Designing a minibinder against a universal stress protein

A site that mixes greasy side chains, charged groups and exposed backbone poses a chemical problem: a binder must cover the nonpolar surface without leaving polar groups buried and unpaired. Here the site belongs to a universal stress protein from Pseudomonadota, and the binder has 75 residues. All structures and binding outcomes below come from computation, and none is measured in an experiment.

Target sequence: MLKHILLATDGSTASDHAAALAVDLARSMGAKLTSLYAVDPYPYLAVGEMSTEGVQYYMAAAQQEAAAAHAKVQALCNQGSTVVLQTIVVEDRAVSKAIVENAHSEGADMIVIGSHGRTGIAKLMLGSITTKVLAESTLPVLVAR

Starting binder: GKRRRERGGIVLSEEEEEFIEELIELFKELKELAEKGDKEKALKLAKKKFEKFKDHIIWPDDAVEKLVDAMFEDN

In silico complex, binder last:
Amino acid sequence: MLKHILLATDGSTASDHAAALAVDLARSMGAKLTSLYAVDPYPYLAVGEMSTEGVQYYMAAAQQEAAAAHAKVQALCNQGSTVVLQTIVVEDRAVSKAIVENAHSEGADMIVIGSHGRTGIAKLMLGSITTKVLAESTLPVLVAR
Amino acid sequence: GKRRRERGGIVLSEEEEEFIEELIELFKELKELAEKGDKEKALKLAKKKFEKFKDHIIWPDDAVEKLVDAMFEDN
């Protein structure tokens, strides 16, 4: 029985459809929802060496983006019958493993994820994280386009 | 009129809302079939409906079977 859904979100418009789908499914099935936001440490490396203040600024911005993404999910959860929501923020270069491992440790029985992330890849293409989640998950994975 | 944005939110097209309603109906039907123990019908229905929905969701090769198995294992 579907009792607990894990949603992976990056707060982009591309992930908004995944969020709407996950929330509405959780509501109709009486399941709780965990929303996971992954912070990508790769942008550190791409911008080169930074001062301590530069790193703190980057991490503060990432936390604000995570809070904004989860706020959108919370707003959906509060419409109509309330969906119980838990939010998680992770920093990990192995984002697909973090998604799968958190789905198991939280006791989720299904993963919902968007077909691509913030780069705006065409709907017909899967993002690299989504492809890895599909390959690594033992749970059912629903990919929202 | 409806109140949909008390704290900001996600706006869906009418087509996206209709798709989500159809997907929810599918999951309700799968749940009913699981309660009756009719795994063969559940698998057939899920495969047919997920193929119909391919413009809105992507199927992993074994996701339908994993979903149906999970529904039949949880009492």

Each step makes substitutions in the binder and is compared with the parent sequence, the best design up to that point.

1. Q: What do Ile20Leu and Ala63Ser do together? In the binder's first helix, Ile20 rests on target Ala20, Leu21 and Asp24; in its third, Ala63 grazes target Pro140 and Val141. A: The prediction is essentially unchanged, so the parent sequence stays. Leu20 keeps target Leu21 and Asp24, and Ser63 only brushes target Thr138 and Pro140. Both swaps seem mild enough to preserve the fit.

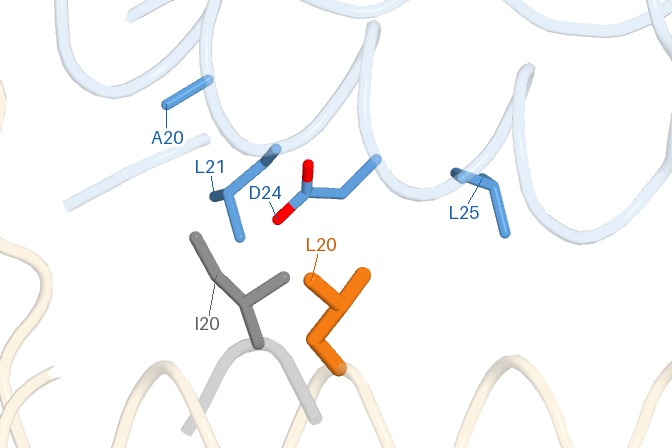
Ile20Leu beside target Ala20, Leu21, Asp24 and Leu25, with the old side chain gray, the new one orange and target residues blue. The close-ups each come from a single predicted structure, whose polar contacts are dashed; the text counts only contacts that most of the models share.

2. Q: What follows from Trp59Met and Glu73Ser, at loop positions with no lasting target contact? A: The variant comes out far ahead in the prediction, and both substitutions are kept. Met59 lies against target Val141 and Leu142, while Ser73 remains unengaged. Binder Lys54 and Met71 gain backbone hydrogen bonds to target Arg145 and Met1, though binder Asp74 loses its salt bridge to target Lys3. Methionine may fit this nonpolar strand better than bulky tryptophan, but neither substitution is tested alone.

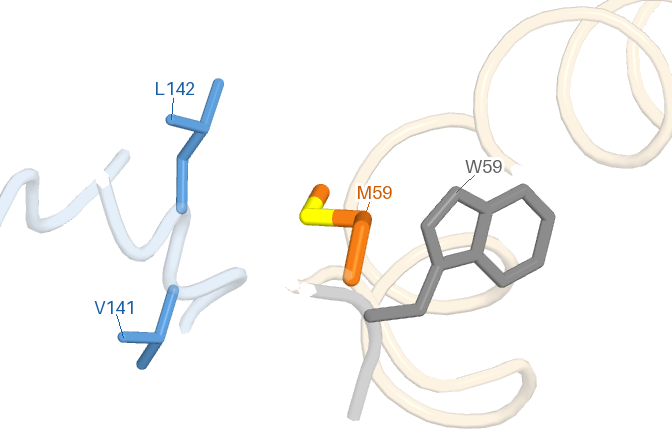
Trp59Met beside target Val141 and Leu142.

3. Q: How does Arg7Asp fare? This loop arginine forms a salt bridge with target Asp24, touches target Leu76 and Gln79, and lies near the like charge of target Arg27. A: It is predicted to bind more weakly and is dropped. Asp7 holds no steady contact, and binder Ile57 and Ile58 lose packing on target Val143. A short acid probably cannot replace arginine's reach or its pairing with target Asp24.

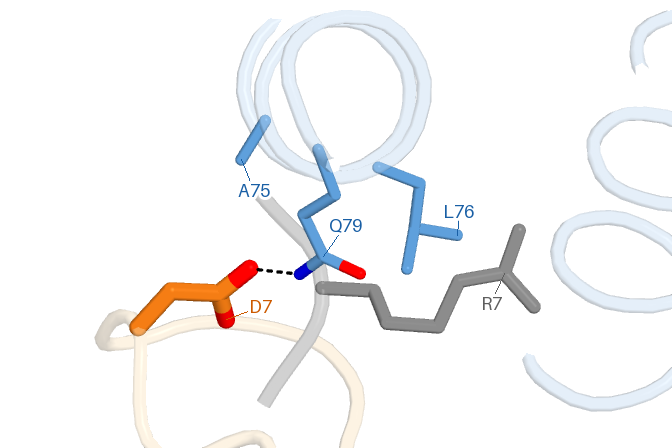
Arg7Asp, with the old binder laid onto the new pose, near target Ala75, Leu76 and Gln79.

4. Q: What about Phe27Trp with Met59Glu? Phe27, in the first helix, sits among target Leu2, Leu25, Met29 and Met110, and Met59 covers target Val141 and Leu142. A: The pair is far inferior by the score and is discarded. The model cannot place this binder reliably, so its contacts are unknown. Tryptophan might crowd its pocket, or glutamate might put charge against nonpolar surface; either or both could be responsible.

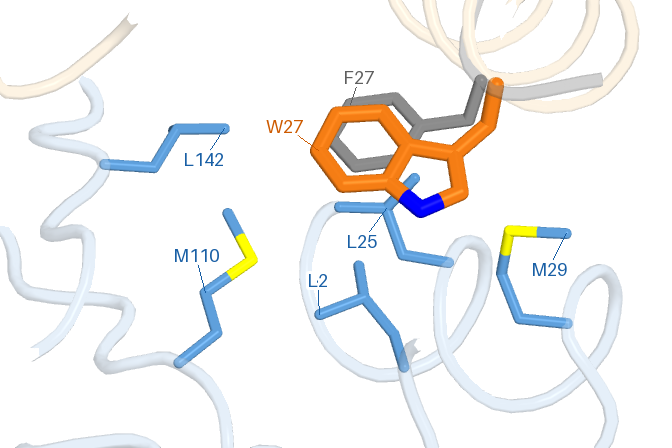
Phe27Trp, with the variant laid onto the earlier design's pose, among target Leu2, Leu25, Met29, Met110 and Leu142.

5. Q: What is the effect of Leu67Phe, where the third helix meets target Leu2 and Pro140? A: It falls far behind in the prediction, and leucine stays. Phe67 reaches only target Pro140, and binder Lys54, Ile58 and Lys66 lose contacts with target Arg145, Leu126 and Thr138, respectively. The rigid ring probably fits poorly and displaces its neighbours.

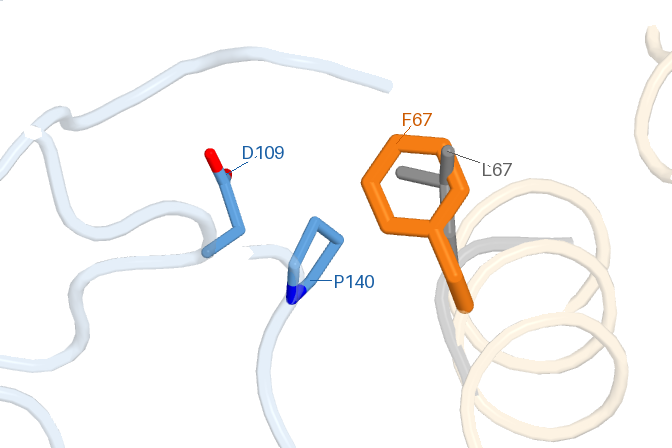
Leu67Phe, with the old binder laid onto the new pose, near target Asp109 and Pro140.

6. Q: What does Leu12Ala do at a loop position resting on target Ala20? A: Predicted binding is weaker, so the parent sequence stands. Ala12 has no lasting contact, binder Ile10 leaves target Lys72, and binder Glu16 leaves target His17. Leucine's length appears to help anchor this end of the binder.

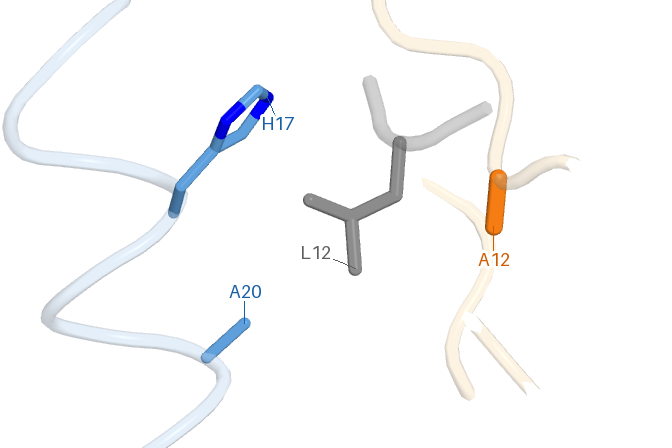
Leu12Ala beside target His17 and Ala20.

7. Q: How does His56Asp compare, in a loop whose backbone hydrogen-bonds to that of target Arg145? A: It is superior by the score and is carried forward. The backbone bond persists, and binder Ile20, Ile24 and Ala34 gain packing on target Leu21, Leu25 and Met1, while binder Glu16 loses its hydrogen bond to target His17. Negative charge may suit the neighbourhood of the arginine, although no salt bridge appears.

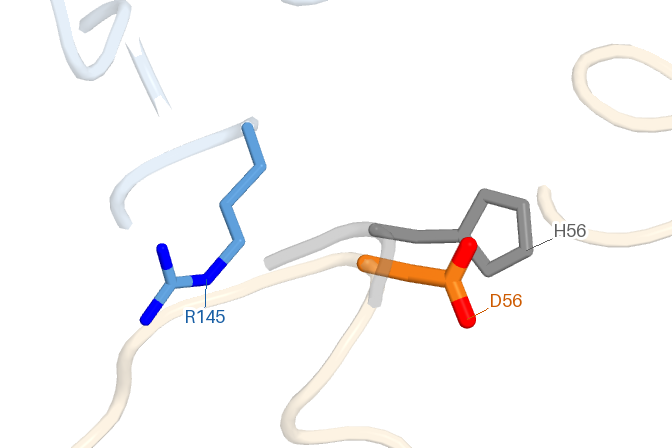
His56Asp beside target Arg145.

8. Q: What comes of Met71Gln? In the third helix, Met71 leans on target Leu2 and shares a backbone hydrogen bond with target Met1. A: The variant is predicted to bind much more weakly and is set aside. Gln71 scarcely reaches either residue, and binder Leu67 loses target Leu2 and Met110. A polar amide likely disrupts this nonpolar cluster despite its similar size.

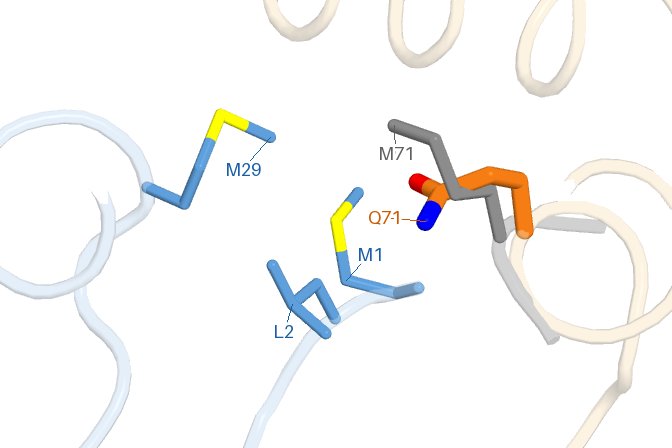
Met71Gln near target Met1, Leu2 and Met29.

9. Q: What happens with Asn75Asp, at the binder's last residue, which makes a backbone hydrogen bond to target Lys3? A: The score is about level, and asparagine stays. Asp75 only skims the lysine, perhaps because a chain end is too mobile to hold a charge pair.

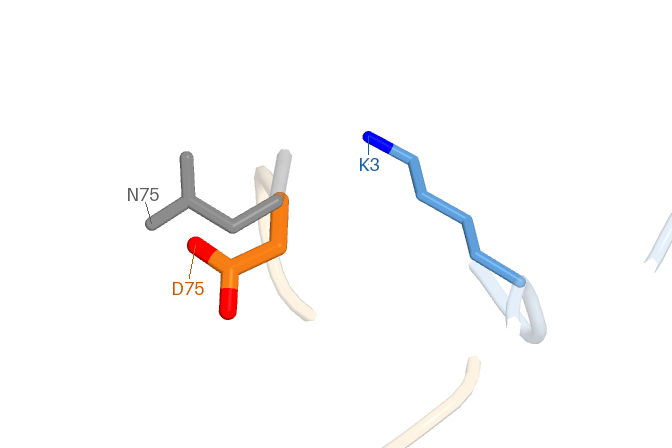
Asn75Asp beside target Lys3.

10. Q: How does Asp56Glu perform at the backbone link to target Arg145? A: The prediction hardly moves, and aspartate is retained. Glu56 makes the same backbone bond, suggesting that the acid's length matters little.

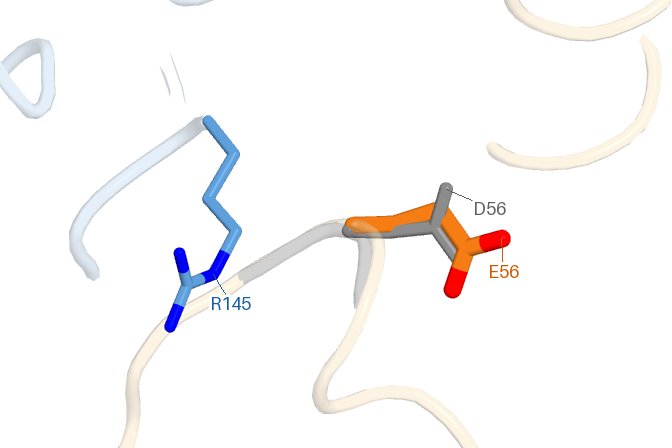
Asp56Glu beside target Arg145.

11. Q: What does Lys28Glu do where the first helix lightly touches target Ser28 and Met29? A: The two designs are about even in the prediction, so the parent sequence remains. Glu28 gains a hydrogen bond to target Ser28, which may merely replace bonds to water.

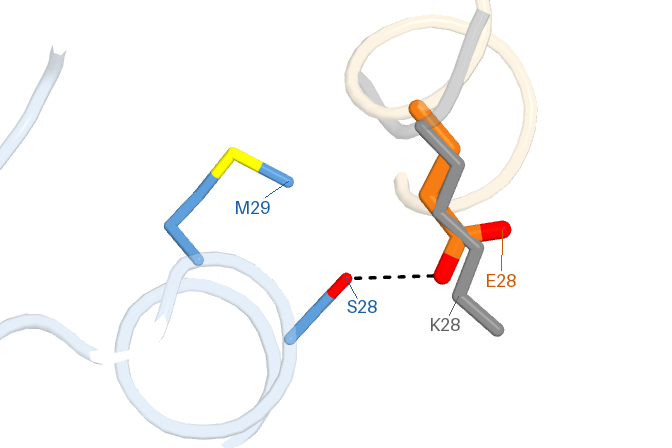
Lys28Glu beside target Ser28 and Met29.

12. Q: What results from Phe27Tyr with Lys31Phe? Phe27 now contacts target Leu2, Leu25, Met29, Met110 and Leu142, and Lys31, a helical turn away, touches target Met1 and Met29. A: The pair comes out far behind in the prediction and is dropped. The binder shifts: Tyr27 meets target Met1, Leu2 and Met29 but loses the rest of its pocket, and Phe31 keeps only target Met1. The added hydroxyl may suit the pocket poorly, though the ring at 31 could also drive the shift.

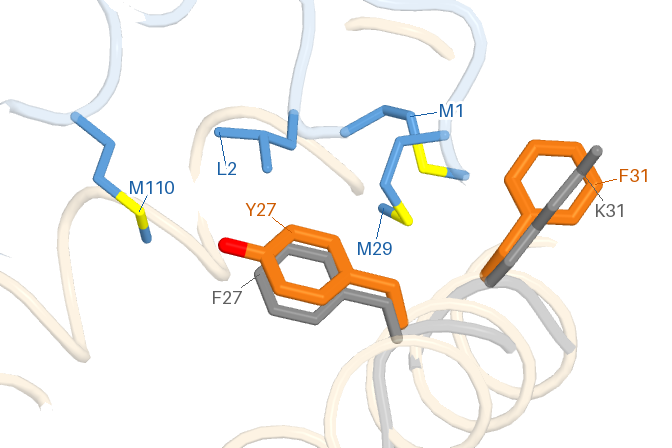
Phe27Tyr and Lys31Phe, with the old binder laid onto the new pose, near target Met1, Leu2, Met29 and Met110.

13. Q: How do Asp56Phe and Ala63Ser fare together? Asp56 bonds through its backbone to target Arg145, and Ala63 grazes target Pro140 and Val141. A: They are inferior by the score, and neither is kept. Phe56 retains the backbone bond and Ser63 bonds to the backbone of target Val141, but binder Ile20, Ile24 and Lys31 lose packing on target Leu21, Leu25 and Met1. Since serine is part of the neutral pair in step 1, losing the acid is the likelier cause, though unproven.

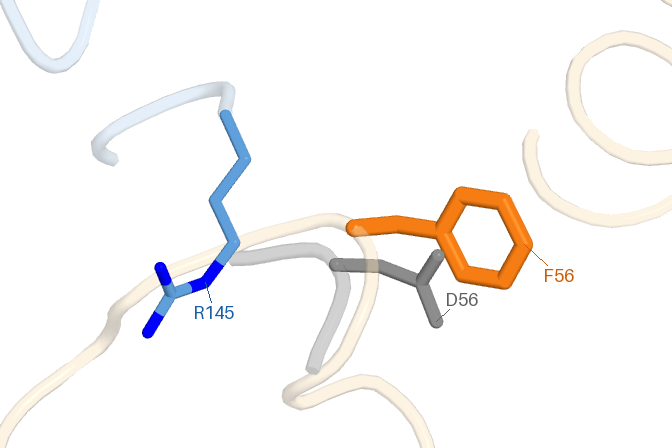
Asp56Phe beside target Arg145.

14. Q: What does Ala63His do at that same light contact with target Pro140 and Val141? A: It is predicted to bind more tightly and joins the parent sequence. His63 packs against target Leu134 and Val141 and hydrogen-bonds to the backbone of both, while binder Met59 gains target Pro140. The ring seems to fill space and satisfy polar groups beyond alanine's reach.

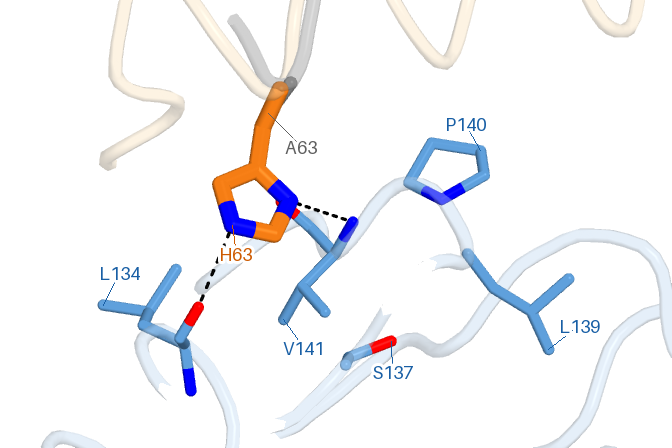
Ala63His among target Leu134, Ser137, Leu139, Pro140 and Val141.

15. Q: What of Lys66Arg, where the third helix lies along target Thr138, Leu139 and Pro140? A: Predicted binding is much the same, and lysine stays. Arg66 bonds to the backbone of target Ser137 but leaves target Leu139, apparently an even trade.

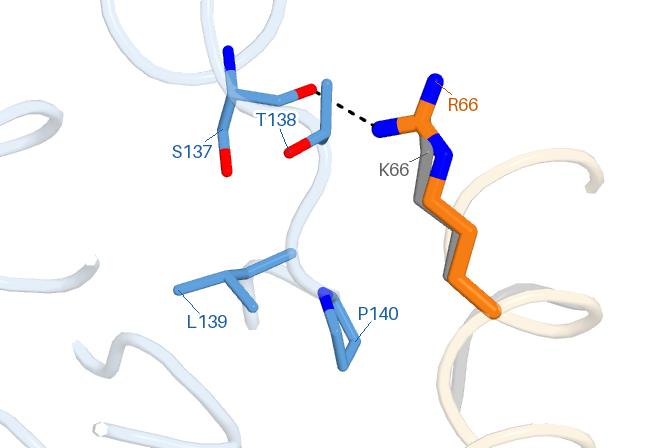
Lys66Arg beside target Ser137, Thr138, Leu139 and Pro140.

16. Q: How does Met59Phe compare against target Pro140, Val141 and Leu142? A: The score shows no real difference, so methionine remains. Phe59 covers the same residues, suggesting that either nonpolar shape serves.

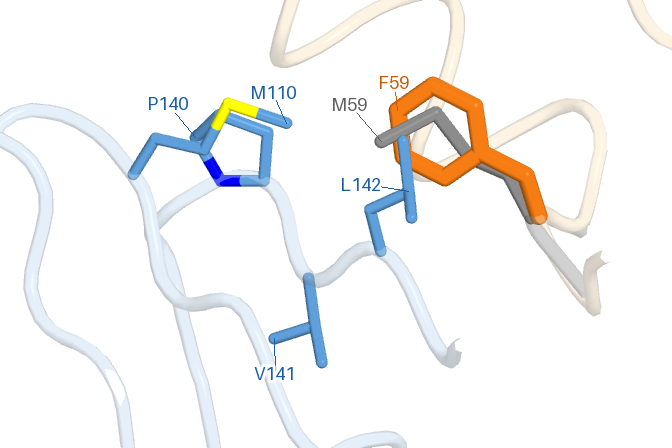
Met59Phe near target Met110, Pro140, Val141 and Leu142.

The best design is the one from step 14, carrying His56Asp, Trp59Met, Ala63His and Glu73Ser. It comes out far ahead of the start in the prediction, with a confidently modelled interface.

Final binder: GKRRRERGGIVLSEEEEEFIEELIELFKELKELAEKGDKEKALKLAKKKFEKFKDDIIMPDDHVEKLVDAMFSDN

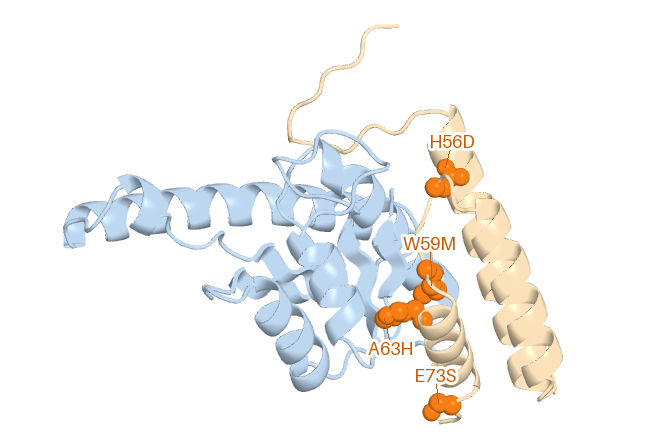
The final complex, with the target pale blue, the binder pale orange and side chains that differ from the start as orange spheres.

What does this target want? The predictions favor a close nonpolar fit around target Leu2, Leu25, Met29, Met110 and Pro140, supplied by binder Phe27, Leu67 and Met71. Along the target stretch from Pro140 to Arg145, they favor backbone hydrogen bonds from binder positions 54, 56 and 58, with an acid of either length at 56 and methionine or phenylalanine at 59. Histidine at 63 adds both packing and hydrogen bonds at target Leu134 and Val141. Toward the binder's amino end, arginine is preferred to aspartate at 7, and leucine to alanine at 12.

The predictions argue against phenylalanine at binder position 67 and glutamine at 71. Larger rings at 27, glutamate at 59 and phenylalanine at 31 or 56 also warrant caution, though each is tried only alongside another substitution. The polar swaps tried at 28, 66 and 75 make little predicted difference, even where they add a hydrogen bond.